The target is the Rieske iron-sulfur subunit of a bacterial cytochrome bc1 complex, an electron-transfer protein. The site is a patch of short strands and loops that mixes acidic residues and an arginine with a nonpolar, proline-containing stretch. The binder is an antibody Fv, with each chain numbered sequentially. All structures and binding effects here are computed, not measured.

Target: MDTFLDEIRVFIQRKGNGYRAMSAVCTHLGCTVNPDEKAGEGFRCPCHGSVFDEDGRVLEGPAPAPLPCYAVSLARDGRLVVDRDRTVTADRYLMLDTASTDAEGEPA

Starting design: VH: QVQLQQSGPELVKPGASVKISCKASGYTFTSSYMNWVKQRPGQGLEWIGRINPDNGGTNYSEKFKGKATLTADKSSSTAYMHLSSLTSVDSAVYFCARSRASRKDAGLMDYWGQGTSVTVSS VL: DILLTQSPAILSVSPGERVSLSCRASQSVVRYLHWYQQRTNGSPRPLIKYATESVSGIPSRFSGSGSGTDFTLNINSVESEDIADYFCQQDQYAEQTFGAGTKLELK

Computed backbone of the complex, before any changes:
Amino acid sequence: MDTFLDEIRVFIQRKGNGYRAMSAVCTHLGCTVNPDEKAGEGFRCPCHGSVFDEDGRVLEGPAPAPLPCYAVSLARDGRLVVDRDRTVTADRYLMLDTASTDAEGEPA
Amino acid sequence: QVQLQQSGPELVKPGASVKISCKASGYTFTSSYMNWVKQRPGQGLEWIGRINPDNGGTNYSEKFKGKATLTADKSSSTAYMHLSSLTSVDSAVYFCARSRASRKDAGLMDYWGQGTSVTVSS
Amino acid sequence: DILLTQSPAILSVSPGERVSLSCRASQSVVRYLHWYQQRTNGSPRPLIKYATESVSGIPSRFSGSGSGTDFTLNINSVESEDIADYFCQQDQYAEQTFGAGTKLELK
Repeated sequence: MDTFLDEIRVFIQRKGNGYRAMSAVCTHLGCTVNPDEKAGEGFRCPCHGSVFDEDGRVLEGPAPAPLPCYAVSLARDGRLVVDRDRTVTADRYLMLDTASTDAEGEPA
Repeated sequence: QVQLQQSGPELVKPGASVKISCKASGYTFTSSYMNWVKQRPGQGLEWIGRINPDNGGTNYSEKFKGKATLTADKSSSTAYMHLSSLTSVDSAVYFCARSRASRKDAGLMDYWGQGTSVTVSS
Repeated sequence: DILLTQSPAILSVSPGERVSLSCRASQSVVRYLHWYQQRTNGSPRPLIKYATESVSGIPSRFSGSGSGTDFTLNINSVESEDIADYFCQQDQYAEQTFGAGTKLELK
């Protein structure tokens, strides 16, 4: 799964043809979490040591809740658009394919 | 094959402490979390907390903060739970249970120890 | 804390019957709900992970369904070895919680 952090503190995650937006804001006290490069998967908060899996669930540390996910859509110009006002479950991906479908779905 | 072997039954007086061990074999001890779970008759299962044996990091249920202390010894592949200031409500069977820190199986307690009975009696 | 409510508390069955055990969460746990079996004097073992996925080595008569707040464990045709307690567990939140269990017993 490929993961990219943007300036609005949202990870864009790719799994096959599916895209998911996940908050990079730690649910403990709001620090920006980073990909956990040592573990090769998931995320780590530098402030108090919270650790999250790739689905944003808490593995370690003081964070009480998972990282929320946001709705993702495809703009007319082909850019991915994240709606931070619309929370979705971690299993909801925007599915893109060569037939230009805009359907939201779950990969595998 | 994964095995979790727990220490034997404990009979103790109120106010005492106990330390329960859980020896792991059949997998890389530091690659998974060790959870602890309490079971009283009629009360179901209660998660106490877990420890990452690789770095000693812990996560406790709020109910068990101050009651339980989790540690691990990498060299012996053994996790420990210390229970303090025991009262009658602490009488229970205590399980250790492995959960993998992998995305696929995170949070699933896939292998459990045989349980350790703790009886607090005056 | 996420409260998991299991029903019924006790279910009496005959071999060969199809049974369904319910687990309801006080708020959404998405699909991060697991089912465990515990035989008398035994340790729990997982049966179903992530609401619907079979754990390796578990008989195919066990299946799970549901998402969000309402979950079901199904046993297609109960065998005598299935007499046990069944627990659901969520891991969506840092505080792990279990249901109080359903006791499956013979008529």

Residues marked VH or VL belong to the binder, and unmarked residues to the target.

The first variant is VH Y33E/N52D. VH Y33, in CDR-H1, packs against L59 and E60, while VH N52, in CDR-H2, rests on E60; both hydrogen-bond to that glutamate. Predicted binding is much weaker, and no reliable pose emerges. Placing two carboxylates beside E60 probably trades hydrogen bonds for repulsion.

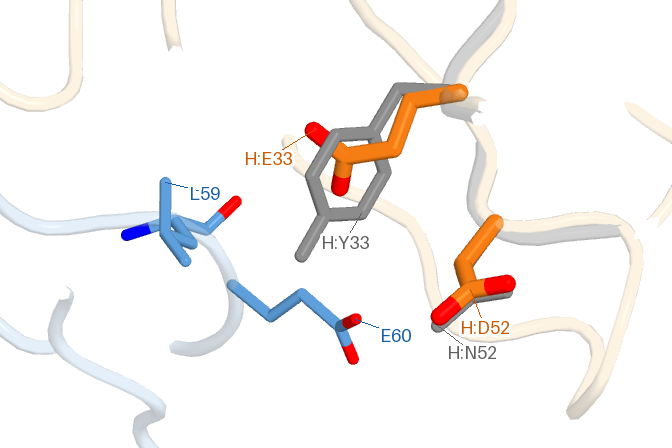
VH Y33E/N52D overlaid on the earlier pose near L59 and E60, with old side chains gray, new ones orange and target residues blue. In every panel, a dashed line is a polar contact in that particular model; the text follows the consensus of the predictions, so the two can differ.

VH R103Y/VL Y32K changes a CDR-H3 arginine that grazes E41 and R57, and a CDR-L1 tyrosine that lies against D55 and R57 and hydrogen-bonds to D55. This is a far poorer predicted binder. Its placement is uncertain, but losing a positive charge near E41 and adding one near R57 could both be costly.

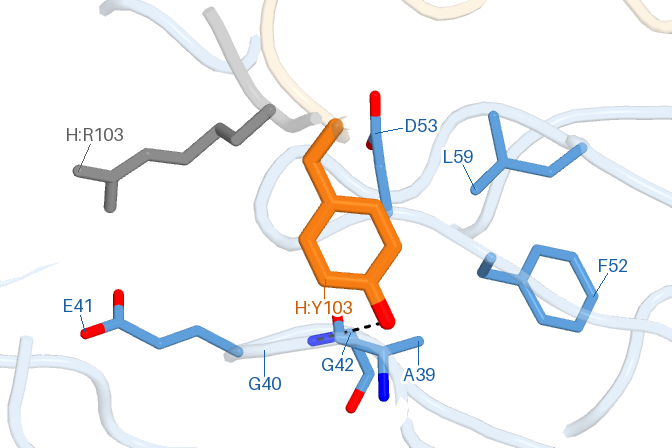
VH R103Y with nearby target residues including E41, F52, D53 and L59.

VH N52T/R103K shortens the hydrogen-bond partner of E60 and puts lysine in place of the arginine near E41 and R57. The pair is expected to reduce affinity. Without a dependable pose the cause is unclear, though preserving charge is evidently not enough.

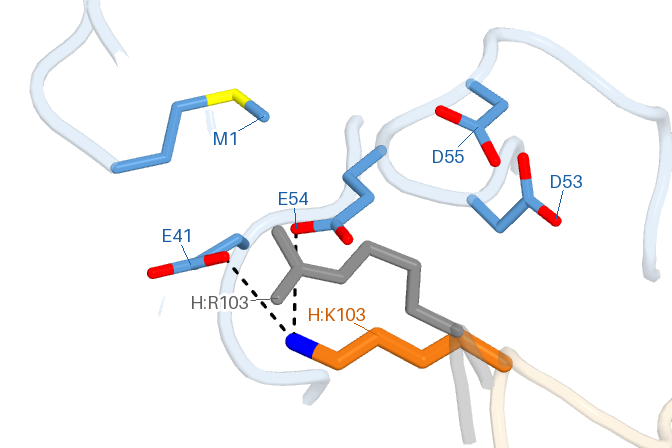
VH R103K with E41, D53, E54 and D55.

VL Y32S/Y93L replaces the tyrosine on D55 and R57 along with a CDR-L3 tyrosine that covers A65 and P66. The change is computed to be unfavorable, and the complex has no well-defined arrangement. The smaller side chains may cover too little of the target.

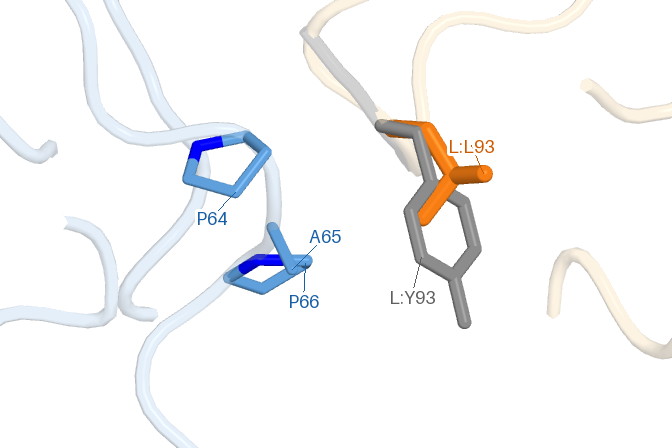
VL Y93L with P64, A65 and P66.

VH Y33I alone replaces the ring that touches L59 and hydrogen-bonds to E60. Predicted binding is weaker. No trustworthy pose is available, but isoleucine has no polar group to offer the glutamate.

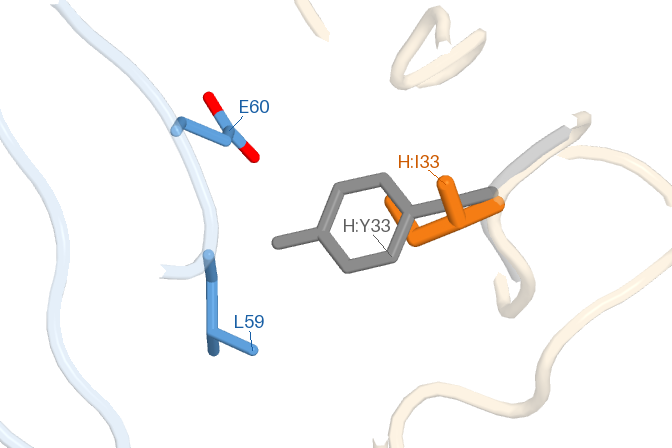
VH Y33I overlaid on the earlier pose, with L59 and E60.

VH R50W changes a CDR-H2 arginine that leans on L59 and hydrogen-bonds to the backbone of V58 and L59. It is a poorer predicted binder, with an unresolved binding mode. A rigid indole probably cannot reach those backbone groups as arginine does.

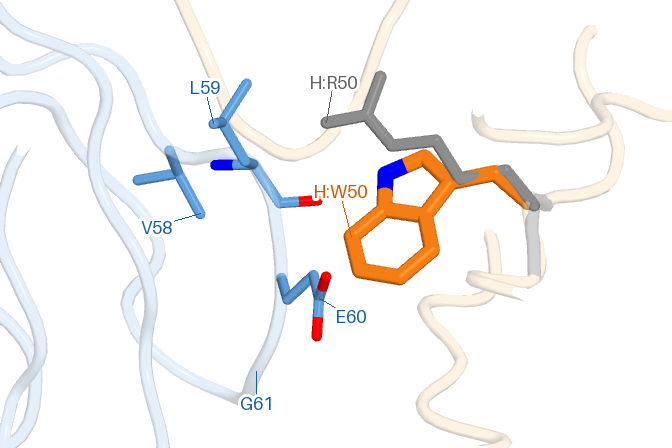
VH R50W overlaid on the earlier pose, with V58, L59, E60 and G61.

VH Y33R/VL A94L changes the tyrosine on L59 and E60 and a CDR-L3 alanine that touches V58 and P64, with a backbone hydrogen bond to P64. The pair is expected to enhance affinity greatly and becomes the best design so far.

VH R33 forms a salt bridge with E60. VL L94 keeps the backbone bond and extends its packing across G61, P62 and A63. VL Q92 gains a backbone bond to V58 and VH R103 one to R57, while the bonds from VH N52 to E60 and VH R50 to V58 disappear. Charge pairing and fuller coverage of the loop may both contribute.

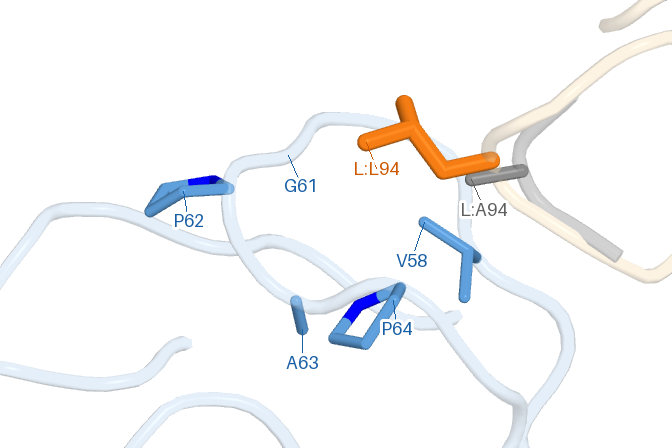
VL A94L with V58 and the G61 to P64 stretch.

On this new background, VL D91F removes the CDR-L3 aspartate that forms a salt bridge with R57. Predicted binding is weaker. The phenylalanine packs on R57 and hydrogen-bonds to it through its backbone, but VH R103 and VH A106 lose their bonds to R57, and VL Q92 its bond to V58. The acid probably holds R57 in place for its other partners.

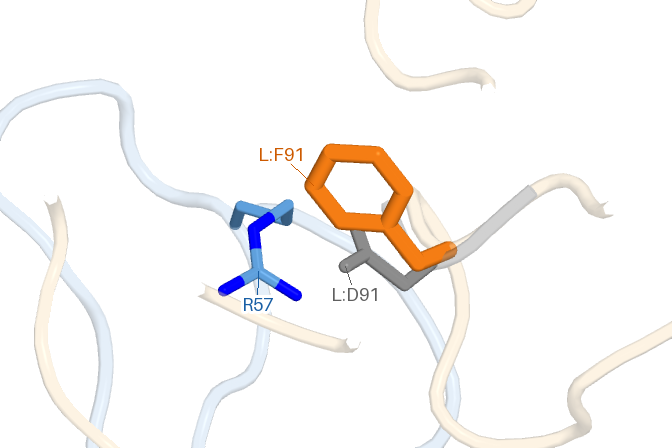
VL D91F with R57.

VL L94V shortens the leucine spanning V58 and G61 through P64. The edit is computed to be unfavorable. Valine touches only V58, and the backbone bonds to P64 and from VL Q92 to V58 are gone, although VH N52 regains E60. Leucine's longer reach seems to seat CDR-L3 against the loop.

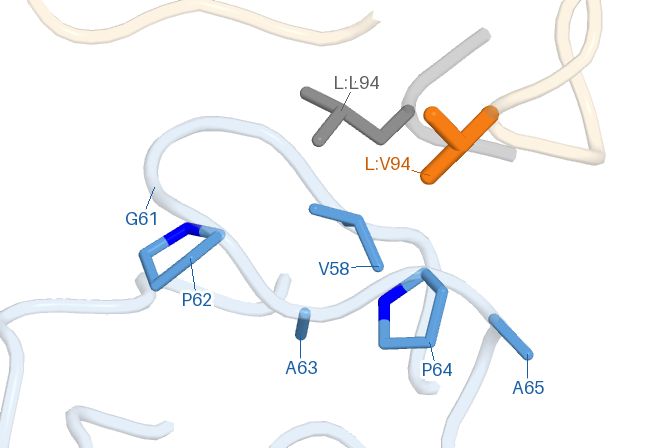
VL L94V with V58 and the G61 to A65 stretch.

VL Y93D puts an acid in place of the ring on A65 and P66. It is expected to reduce affinity sharply. Aspartate only skims P64 through P66, VL Q92 loses its bond to V58, and VL L94 leaves A63. A small charged group is probably a poor cover for this nonpolar surface.

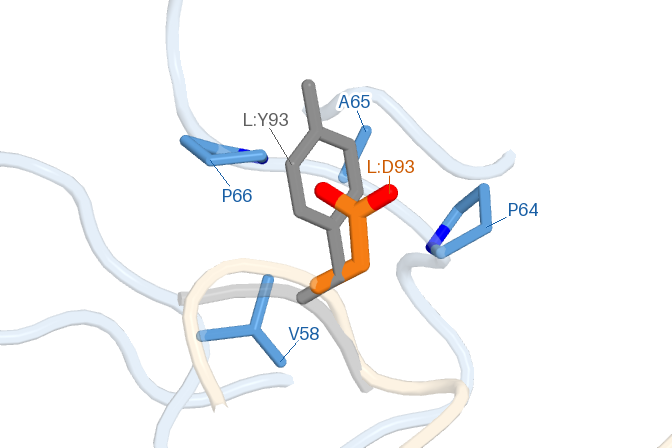
VL Y93D with V58, P64, A65 and P66.

VL Q92R/Y93W enlarges adjacent CDR-L3 residues. The glutamine packs on R57 and P66 and pairs with the V58 backbone, and the tyrosine covers A65 and P66. This is a better predicted binder, and both edits are carried forward. The new residues keep the same partners, so the contacts do not explain the gain. A broader ring on proline, or added positive charge near an acidic surface, might help.

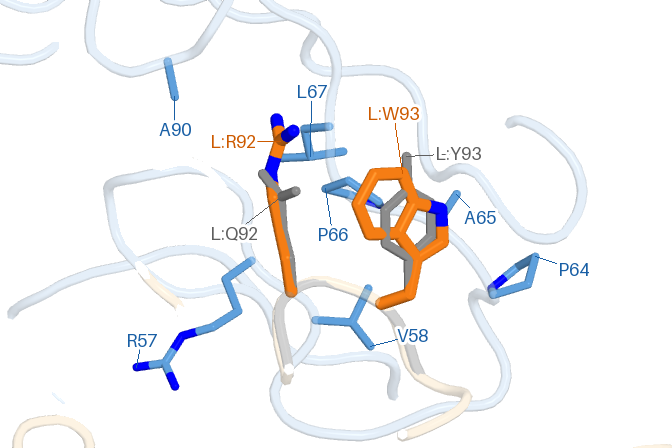
VL Q92R/Y93W with R57, V58, P64, A65, P66, L67 and A90.

VL Y32E/L94V changes the tyrosine that now hydrogen-bonds to D53 and D55 and packs on D55 and R57, together with the leucine on V58 and G61 through P64. Predicted binding is far weaker. The glutamate touches R57 but sits close to D55, where repulsion is likely. Valine reaches only V58 and P64, and the backbone bonds at P64 and V58 are lost. Since the valine is unfavorable alone, the glutamate's share is uncertain.

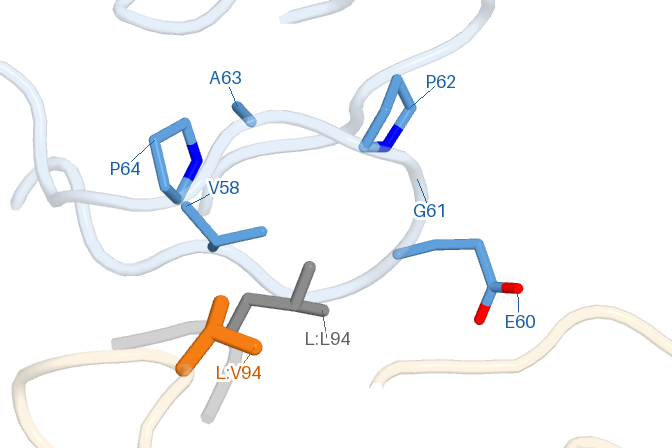
VL L94V with V58 and the E60 to P64 stretch.

VL R92V/L94I places beta-branched residues where arginine packs on R57 and P66 and leucine lies along the G61 to P64 loop. The pair is computed to be strongly unfavorable. Both backbone bonds survive, but VL V92 no longer touches R57, VL I94 packs only on V58 and P64, and VH N59 loses its hydrogen bond to G61. Isoleucine matches leucine in size, so shape may matter, though the edits cannot be separated.

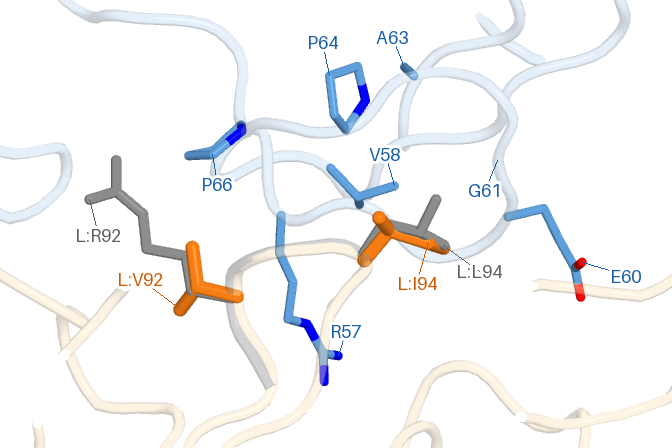
VL R92V/L94I with R57, V58, E60, G61, A63, P64 and P66.

VL Y32N puts a small amide in place of the tyrosine that contacts D53, D55 and R57. Predicted binding is stronger, making this the best design so far. Asparagine gives up the hydrogen bonds to the aspartates and packs only on R57. However, VL Y50 in CDR-L2 now packs on R57, VL R92 hydrogen-bonds to the D55 backbone, and VL S28 touches T89. Removing the ring may let these neighbors settle in. The same contacts appear in the VL Y32E/L94V variant, so they do not suffice alone.

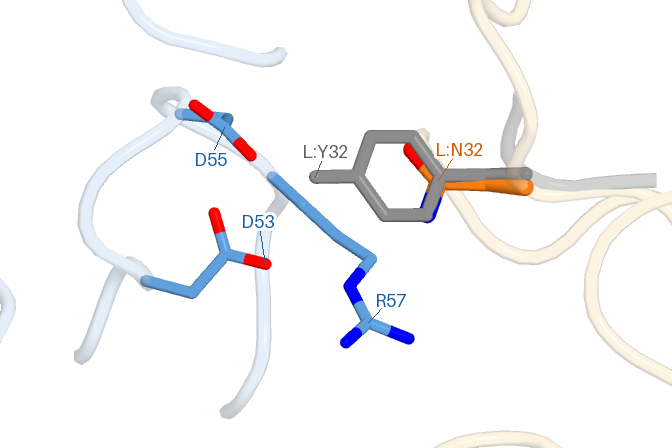
VL Y32N with D53, D55 and R57.

VH R33Y/VL L94A restores the starting residues in place of the arginine paired with E60 and the leucine along the loop. The result is a much poorer predicted binder. The tyrosine hardly reaches L59 or E60, and the alanine holds only P64. VH N52 recovers its bond to E60, but VL Y50 no longer packs on R57. The salt bridge and loop packing, taken together, still appear important.

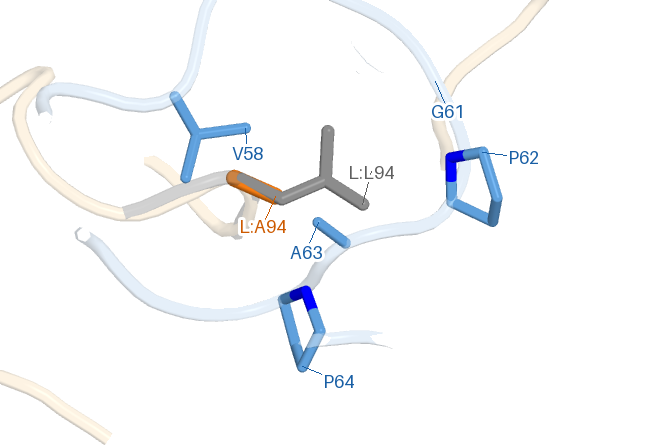
VL L94A with V58 and the G61 to P64 stretch.

VH R33Y/VL W93Y puts tyrosine at both the E60 salt bridge and the tryptophan's place on A65 and P66. This is expected to reduce affinity greatly. VH Y33 hydrogen-bonds to E60 and VL Y93 keeps the same partners, while VH A106 and VL Y50 lose hydrogen bonds to R57 and VH K104 gains one. A neutral partner for E60 and a smaller ring could each contribute.

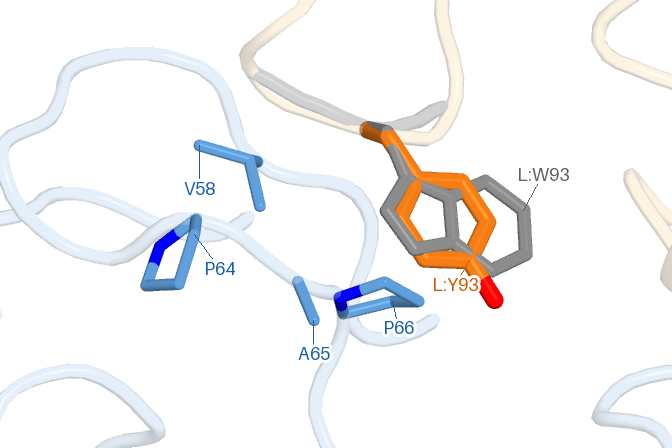
VL W93Y with V58, P64, A65 and P66.

VH N59V/VL L94P changes a CDR-H2 asparagine that touches G61 and hydrogen-bonds to its backbone, plus the leucine that covers the loop and bonds to P64. Predicted binding is much weaker. Valine makes no lasting contact. Proline packs on V58 and P64 but has no backbone NH to donate, which probably explains the missing bond to P64. VL R92 also loses its hold on R57 and V58, and a new salt bridge from VH R103 to E41 does not compensate.

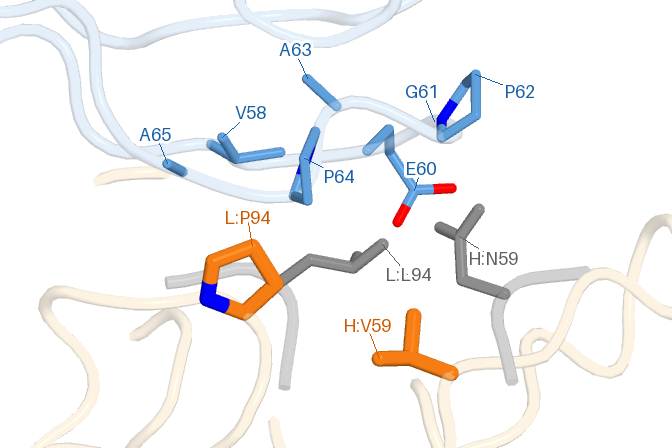
VH N59V/VL L94P with V58 and the E60 to A65 stretch.

VH R33A trims away the side chain that pairs with E60. The edit is computed to be unfavorable. Alanine has no persistent contact, VH R103 loses its salt bridge to D36 and its bond to the F52 backbone, and VH A106 lets go of R57. The E60 salt bridge may therefore also help position CDR-H3.

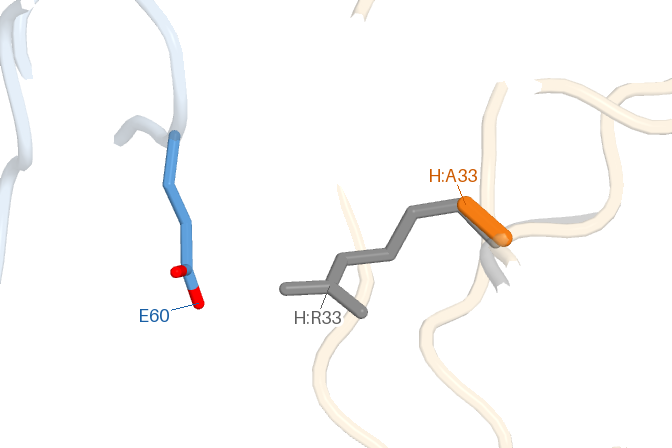
VH R33A with E60.

The best design overall carries VH Y33R and VL Y32N/Q92R/Y93W/A94L. It is a far better predicted binder than the start, with a confidently modelled interface.

Final design: VH: QVQLQQSGPELVKPGASVKISCKASGYTFTSSRMNWVKQRPGQGLEWIGRINPDNGGTNYSEKFKGKATLTADKSSSTAYMHLSSLTSVDSAVYFCARSRASRKDAGLMDYWGQGTSVTVSS VL: DILLTQSPAILSVSPGERVSLSCRASQSVVRNLHWYQQRTNGSPRPLIKYATESVSGIPSRFSGSGSGTDFTLNINSVESEDIADYFCQQDRWLEQTFGAGTKLELK

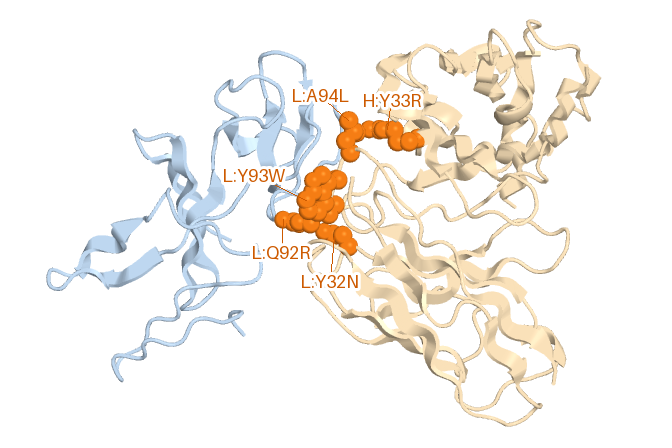
The final complex, with the target pale blue, the binder pale orange and side chains that differ from the start as orange spheres.

The predictions favor a binder that grips the target from R57 through P66. On the polar side, they favor arginine at VH 33 to pair with E60, aspartate at VL 91 to pair with R57, and a small neutral amide at VL 32 that leaves room around R57. They also favor keeping VH R50 for the L59 backbone. VH N59 at G61, VH R103 at D36, E41 and F52, and VL R92 at D55, R57 and P66 complete the modelled network, though each is tested only alongside another edit.

On the nonpolar side, the predictions favor leucine at VL 94 to cover V58 and G61 through P64, and a large aromatic ring at VL 93 over A65 and P66, with the CDR-L3 backbone bonded to V58 and P64. They argue against acids facing E60, D55 or P66, against replacing either salt bridge with a nonpolar residue, and against short, beta-branched or proline residues at VL 94.